Substitutions in a nanobody directed at an IclR family regulator

The nanobody considered here covers a largely helical surface of an IclR family transcriptional regulator from Natrialbaceae, where acidic side chains lie among nonpolar ones and the target's N-terminal segment runs nearby. All structures and changes in binding described below come from computation, not measurement.

Target sequence: MGTDNEPRRIQSADRVCDILEHLRETESATVSEVADAVGLSPGTAHTYLSTLESRGFVRKHDDVYRLGLELLPYGDQVRLQNDLYRAATEEIHRLAHDSDACAHLMTEYDGRLLIFQESFGENAIGMDFHPRKRERPQSMLHCTAAGKAILAHMPDYRVAQIIETHGLASYTSSTVTDEAELAAELEQIRERGFALNDQEQMRGLRAVGAPIRYDGEHVVGAVSLSGGASNWSGERFRQELPEKVMRAANAIEVNLHSELSGTERPFV

Starting nanobody sequence: QLQLVESGGGLVQAGGSMRLSCAASGSISGRLMGWHRQAPGKQRELVAAITDAWIYYDDSVKGRFTISRDNTKNTVYLQMNSLKVEDTAVYYCARSNREKIGEWYWGQGTQVTVSS

Predicted structure:
């Protein structure tokens, strides 16, 4: 059942989006797999894939299709036009260096995290446990420090919509999977100004995060630090690193405000 | 398919009270339910929402309206007290679209008219 006020949709455009989304989720697919996934005949699916390949949005290799290189400059432009990204670039670099850890600048899109920037301190672990395109726990809000910092400053009904759509999947024995428990933790985060991820996303991983807000009210993203749990214990995890992250978030908020004319809202 | 049927609307004097009910054709347990309203010439706006864990109110109705639910009857209620003329609107019961964040499935709506 659709809505009464929806604009008219173009079916072929929806099909292109469905194909691209399928390839993003599965990494690769044959013509037959695409056809099955989006409800097309193999001949029609091949026509769509050939068209997308001719424009560089998909790439064929050994009978399978993957996302194409043309998407990279689109992604680069999305970052460069983003006011949060520009306001935060130097601060994320400084935070990573000063903490000797992995720093992230993130925002929420469609109930999931997107990484705008990643920076590593000298001895920070450069492992693939934070890939932007692959790991579902890294994109979930309820089990990440950045995600919980963002959730804590959303209206409760928006949090409920996100939970209803994406769930509270368990990734470790420490993952919060109960709505009432999450709500209580979000209240604590609002009070203290930062979020903790104590191996909730992945065993051996700890993170701290703080929200970035415009006008002290509207959350536009978050900054976080992550590192190995063995190096992040006691006062470092629960006090020192949170203080660093909160200071970085505050500096980014100042940069964001000063780069806008004071009456403009950030483009995020 | 899900059906949402509102009842309880009508004419009421300013300062008065009214209770809206919304009967759902299926289970509402674990679901985000809400009340929206649309005044003449205005866009539809969320008034209140409820889950098993959270309750939300728009600032314009805080302290005057109370949303509640009875999961055993698959019914959502909106108690409206201290009504004002500006509360005049068609009120819609809604259930959040689990598959697309920000979208709602709507009932038919019930008219609430607050007279001075």
């Amino acid at each position: 059942m659709g809505t009464d006020n929806e604009p008219r949709r173009i079916q072929s455009a929806d099909r292109v989006c469905d194909i691209l989304e399928h390839l993003r989720e599965t990494e690769s697919a044959t013509v037959s797999e695409v056809a099955d996934a989006v409800g097309l005949s193999p001949g029609t699916a091949h026509t769509y894939l050939s068209t997308l390949e001719s424009r560089g949005f998909v790439r064929k290799h050994d009978d399978v299709y993957r996302l194409g290189l043309e998407l990279l400059p689109y992604g680069d432009q999305v970052r460069l036009q983003n006011d949060l990204y520009r306001a935060a670039t130097e601060e994320i670099h400084r935070l990573a260096h000063d903490s000797d850890a992995c720093a992230h600048l993130m925002t929420e899109y469609d109930g999931r995290l997107l990484i705008f920037q990643e920076s590593f301190g000298e001895n920070a672990i450069g492992m693939d446990f934070h890939p932007r395109k692959r790991e579902r726990p890294q994109s979930m809000l309820h089990c990440t420090a950045a995600g919980k910092a963002i959730l804590a400053h959303m209206p409760d009904y928006r949090v409920a919509q996100i939970i209803e759509t994406h769930g509270l999947a368990s990734y470790t024995s420490s993952t919060v999977t109960d709505e009432a428990e999450l709500a209580a933790e979000l209240e604590q985060i609002r009070e203290r100004g930062f979020a903790l991820n104590d191996q909730e996303q992945m065993r051996g991983l700890r993170a701290v995060g703080a929200p970035i807000r415009y006008d002290g009210e509207h959350v536009v993203g978050a900054v976080s630090l992550s590192g190995g749990a063995s190096n992040w214990s006691g006062e470092r995890f629960r006090q020192e690193l949170p203080e660093k992250v909160m200071r970085a978030a505050n500096a980014i908020e100042v940069n964001l405000h000063s780069e806008l004319s004071g009456t403009e809202r950030p483009f995020v | 398919q899900l059906q949402l049927v509102e009842s309880g609307g009508g004419l009421v004097q300013a300062g008065g009270s009214m209770r809206l009910s919304c009967a759902a054709s299926g289970s509402i347990s674990g679901r985000l339910m809400g009340w929206h309203r649309q005044a003449p010439g205005k866009q539809r706006e969320l008034v209140a929402a409820i889950t098993d864990a959270w309750i939300y109110y728009d600032d314009s109705v805080k302290g005057r309206f109370t949303i509640s639910r009875d999961n055993t009857k698959n019914t959502v209620y909106l108690q409206m007290n201290s009504l004002k003329v500006e509360d005049t609107a068609v009120y819609y019961c809604a259930r959040s679209n689990r598959e697309k964040i920000g979208e709602w499935y709507w009932g038919q709506g019930t008219q609430v008219t607050v007279s001075s």

Residues are numbered sequentially along each chain, not by an antibody convention. In the starting model, the binder's CDR1 places R31 in a salt bridge with target E164 and L32 against target A160 and Q161. CDR2 spans the surface from target D156 to A183, while CDR3 lies over target I162, E164 and T165. Each step alters the template, meaning the best design so far, and is judged against it.

Step 1 makes the substitution I55N, and the predicted outcome for engagement of the target is essentially no change. Isoleucine and asparagine alike only graze target D156, so this CDR2 side chain probably contributes little. The template keeps I55.

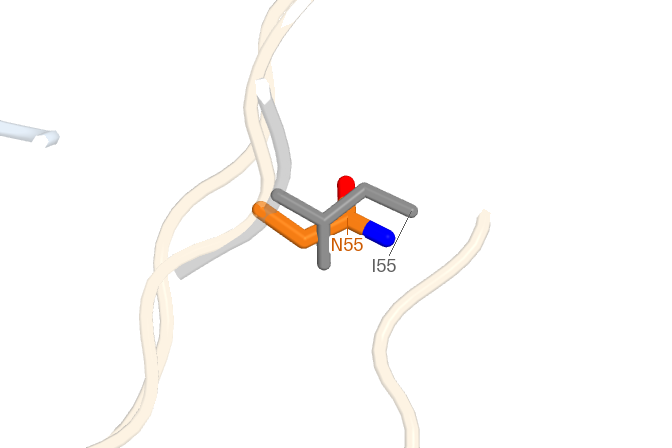
I55N has no target residue near enough to draw; in the close-ups, the old side chain is gray, the new one orange and target residues blue. Dashes in these pictures mark polar contacts in a single prediction; the text counts only contacts that most of the models share.

In step 2, D52S is predicted to help binding. The CDR2 aspartate has no stable contact with the target, whereas serine forms a hydrogen bond to target E179. Removing a negative charge near that glutamate may matter as much as adding the bond. S52 enters the template.

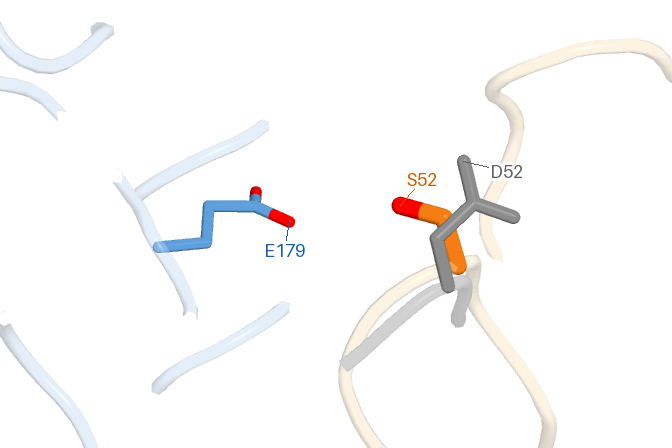
D52S is shown with target E179.

Step 3, Y56W, yields a binder expected to grip the target more firmly than the template does. Tyrosine at this CDR2 position rests on target Y157, and the larger tryptophan ring also reaches P155. Elsewhere, binder I101 gains contact with target H166, while binder S52 loses its hydrogen bond. The broader packing plausibly outweighs that loss, and W56 is carried forward.

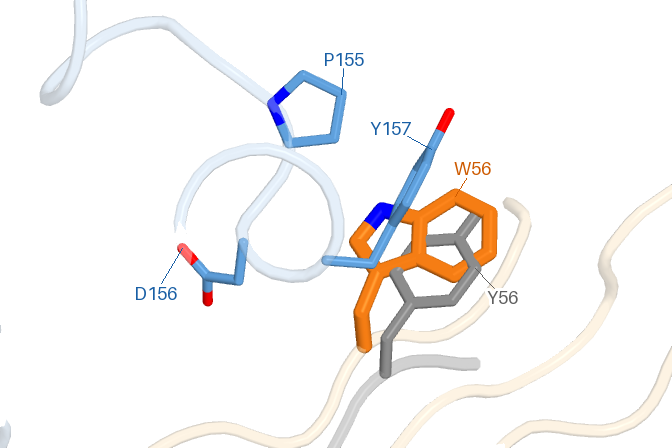
Y56W is shown with target P155, D156 and Y157.

Step 4 gives the mutant I101G, and computed binding is greatly diminished. The CDR3 isoleucine nestles against target I162, T165 and H166, but glycine hardly reaches even T165. Removing the side chain probably leaves a gap and makes the loop more flexible. I101 stays.

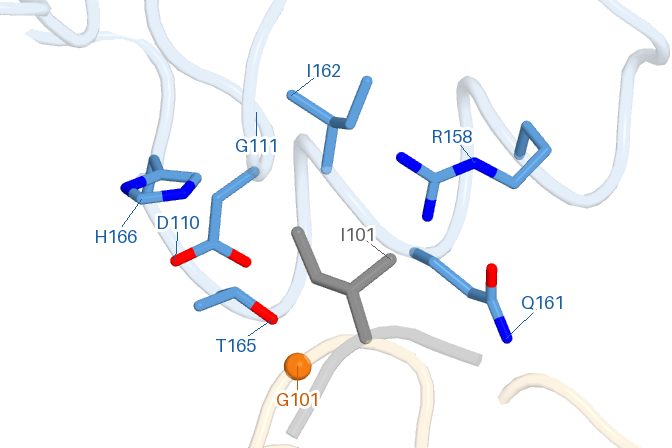
I101G is shown among target residues including I162, T165 and H166.

Upon W54L in step 5, the complex is predicted to form about as readily. The CDR2 tryptophan covers target D156, V159, I163, E179 and A183, while leucine covers D156, V159 and A160. Binder T51 gains a hydrogen bond to target E179 and binder A53 meets target A180, although binder I101 loses target H166. These changes may roughly cancel, and the template retains W54.

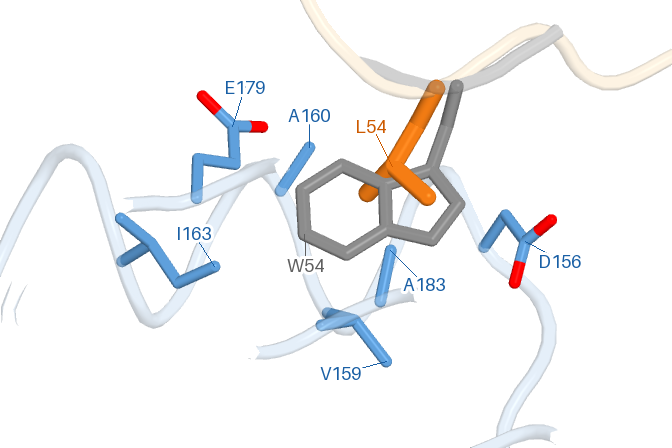
W54L is shown with target D156, V159, A160, I163, E179 and A183.

When step 6 puts W56M into the binder, predicted affinity falls sharply. Methionine still lies against target Y157 and picks up D156, but it gives up P155. A flexible chain seems a poor replacement for a broad, rigid ring. Binder K100 also comes near the like-charged target R9, and a new contact between binder W54 and target A160 does not rescue the variant. W56 is kept.

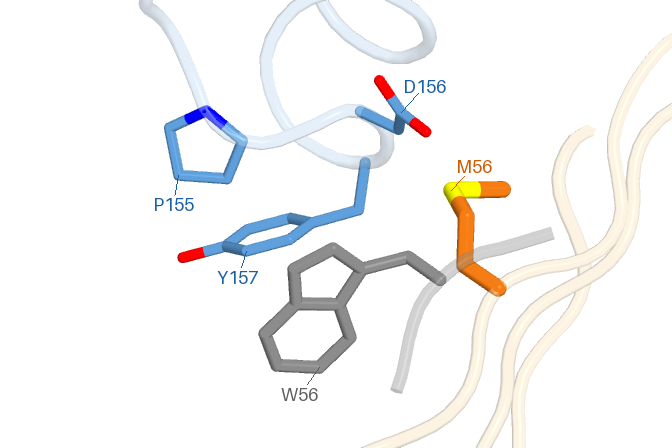
W56M is shown with target P155, D156 and Y157.

The computed outcome of step 7, E99Q, is no appreciable change in engagement. Both side chains merely brush target T165, which suggests that the charge at this CDR3 position matters little. The template is unchanged.

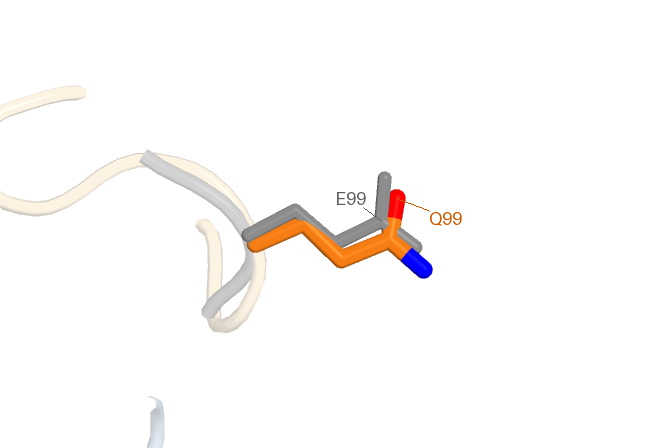
E99Q is shown with no target residue close enough to include.

In step 8, S96R is predicted to hinder binding severely. The CDR3 serine forms a hydrogen bond to target E164. Arginine might seem a natural partner for that glutamate, but the variant cannot be placed reliably on the target, so its contacts are unknown. One possibility is that a site suited to serine has no room for so long a side chain. S96 remains.

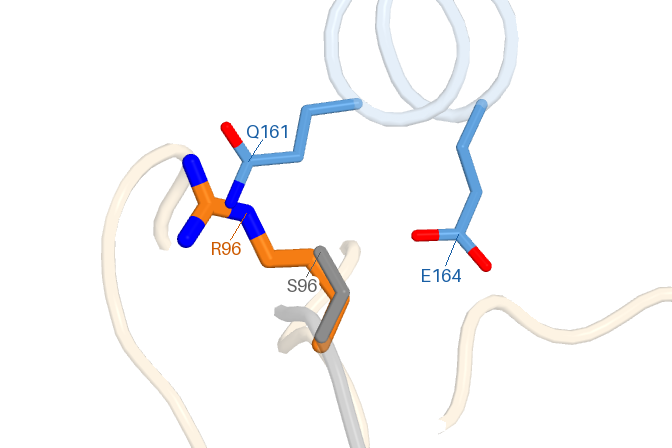
S96R is shown with target Q161 and E164, the variant superimposed on the template's pose.

Step 9, K100Y, yields a binder modelled to hold the target less firmly. Neither the template's lysine nor the tyrosine makes a lasting contact from this CDR3 position, and binder W54 even gains packing against target A160. The contacts do not explain the loss. K100 is retained.

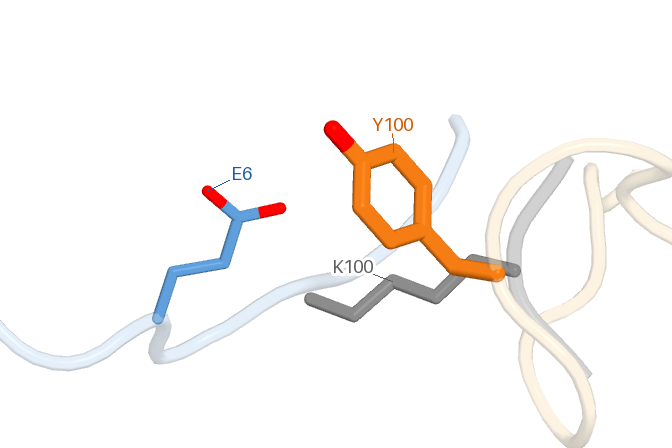
K100Y is shown with target E6.

Step 10 gives the mutant W56V, with predicted binding much diminished. Valine reaches only target D156, abandoning P155 and Y157, and binder I101 loses its contact with target H166. Taken with the tyrosine and methionine variants, this suggests that position 56 needs a large, flat surface as well as nonpolar character. The template keeps its tryptophan.

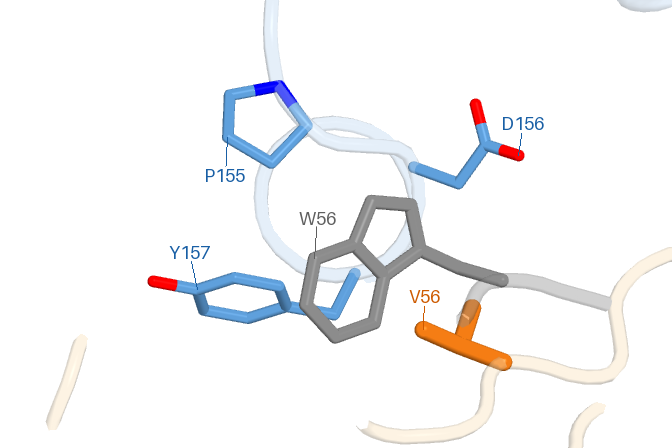
W56V is shown with target P155, D156 and Y157.

Upon W54F in step 11, the complex is expected to form about as readily as before. Phenylalanine preserves the contacts with target D156, V159, E179 and A183, losing I163. Farther away, binder W106 meets target T3 and binder K100 approaches the positive target R9. Position 54 appears to accept several bulky nonpolar shapes, and the template stands.

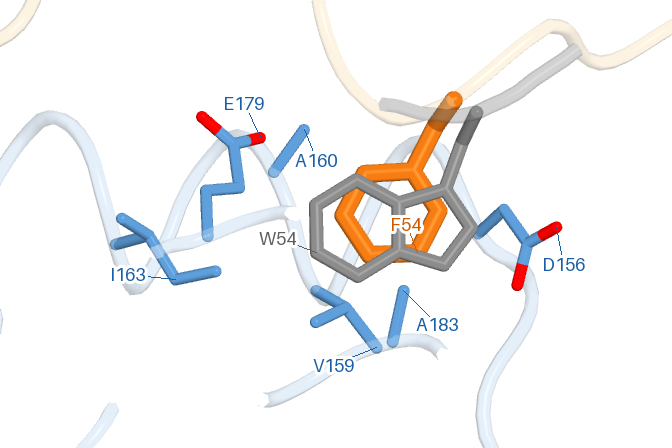
W54F is shown with target D156, V159, A160, I163, E179 and A183.

When step 12 puts T51S/W54L/I101L into the binder, predicted affinity rises. In CDR2, T51 only skims target A160, whereas S51 forms a hydrogen bond to target E179. Binder L54 keeps the tryptophan's contacts with target D156, V159 and A183, exchanging I163 and E179 for A160. In CDR3, L101 retains target I162 and T165, releases H166, and adds D110, R158 and Q161. Binder S52 also regains its bond to target E179, while binder A53 and W106 settle against target A180 and T3, respectively.

A smaller residue at 54 may let the serines approach the glutamate, and leucine at 101 may fit well against the carbon-bearing stems of polar side chains. However, W54L alone is neutral in the predictions and the other substitutions are not examined singly, so the credit belongs to the combination. All three enter the template.

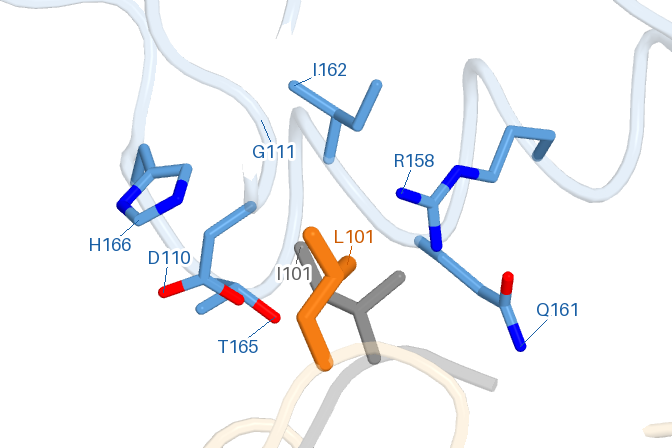
I101L is shown among target residues including D110, R158, Q161, I162, T165 and H166.

For step 13, I55V, the predicted outcome is practically unchanged engagement. Valine, like isoleucine, makes only glancing contact with target D156, in keeping with the indifference to asparagine at this position. I55 stays.

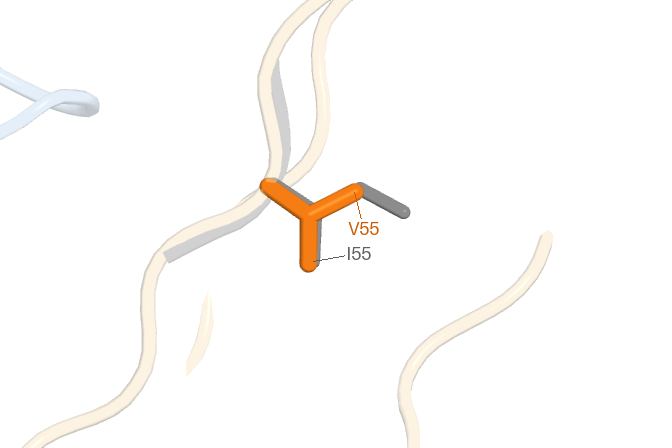
I55V is shown with no target residue within drawing range.

In step 14, A53R hinders modelled binding. Both alanine and arginine lie against target E179 and A180, and the added positive charge in CDR2 produces no salt bridge. The contacts leave the loss unexplained, though confining a long side chain without a new interaction may be costly. A53 is kept.

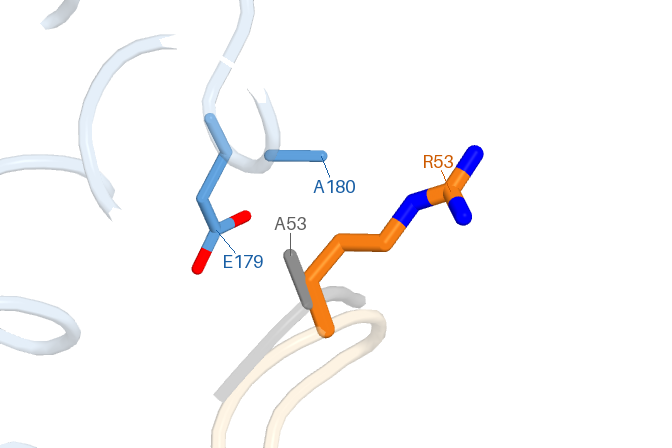
A53R is shown with target E179 and A180.

Step 15, S52T, yields a binder predicted to grip about as firmly as the template. Serine's hydrogen bond to target E179 gives way to a faint contact from threonine. Since the bond seems dispensable, the benefit of D52S may come mainly from removing the negative charge. S52 remains.

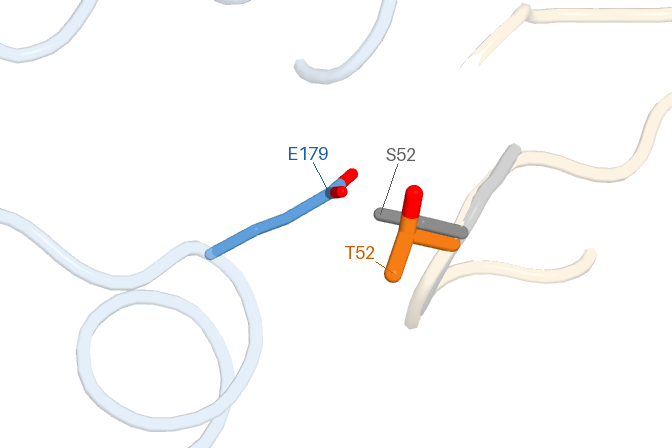
S52T is shown with target E179.

Step 16 gives the mutant Y105R, and computed binding is preserved. The CDR3 tyrosine leans on target M1, whereas arginine finds no regular partner. Chain ends are often mobile, which may be why this contact counts for little. The template keeps Y105.

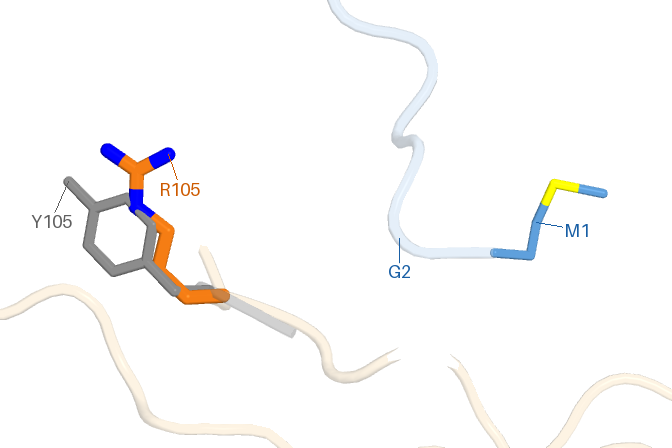
Y105R is shown with target M1 and G2.

The best design in the series is therefore that of step 12, which carries T51S/D52S/W54L/Y56W/I101L relative to the start. It is predicted to bind far better than the starting nanobody, and its interface is modelled with confidence.

Final nanobody sequence: QLQLVESGGGLVQAGGSMRLSCAASGSISGRLMGWHRQAPGKQRELVAAISSALIWYDDSVKGRFTISRDNTKNTVYLQMNSLKVEDTAVYYCARSNREKLGEWYWGQGTQVTVSS

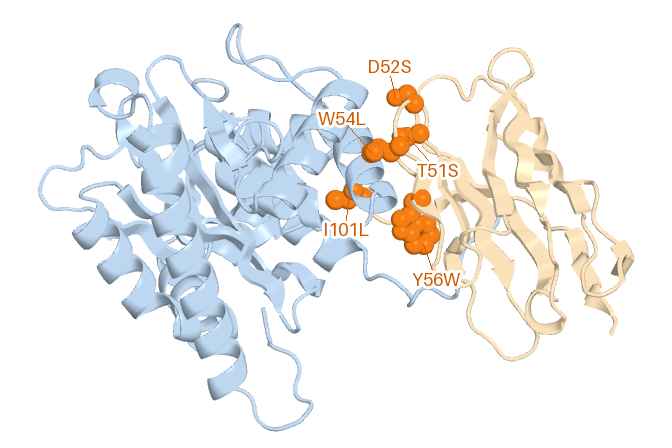
The whole final complex is shown with the target pale blue, the binder pale orange and the side chains that differ from the start as orange spheres.

Against this target, the predictions favor tryptophan at binder position 56, across target P155 and Y157, and a branched nonpolar residue at 101, against target I162 and T165. Position 54 accepts leucine, phenylalanine or tryptophan over target V159. Near target E179, the favored binder residues are small and uncharged: serine at 51 in the best combination, serine or threonine at 52, and alanine at 53. Target E164 is held by binder S96 together with R31, L32 and R98, the last three being untested by substitution. Binder positions 55, 99 and 105 tolerate the replacements tried. The predictions argue against aspartate at 52, aliphatic replacements at 56, glycine at 101, tyrosine at 100, and arginine at 53 or 96, even though each of those last two sites faces a glutamate.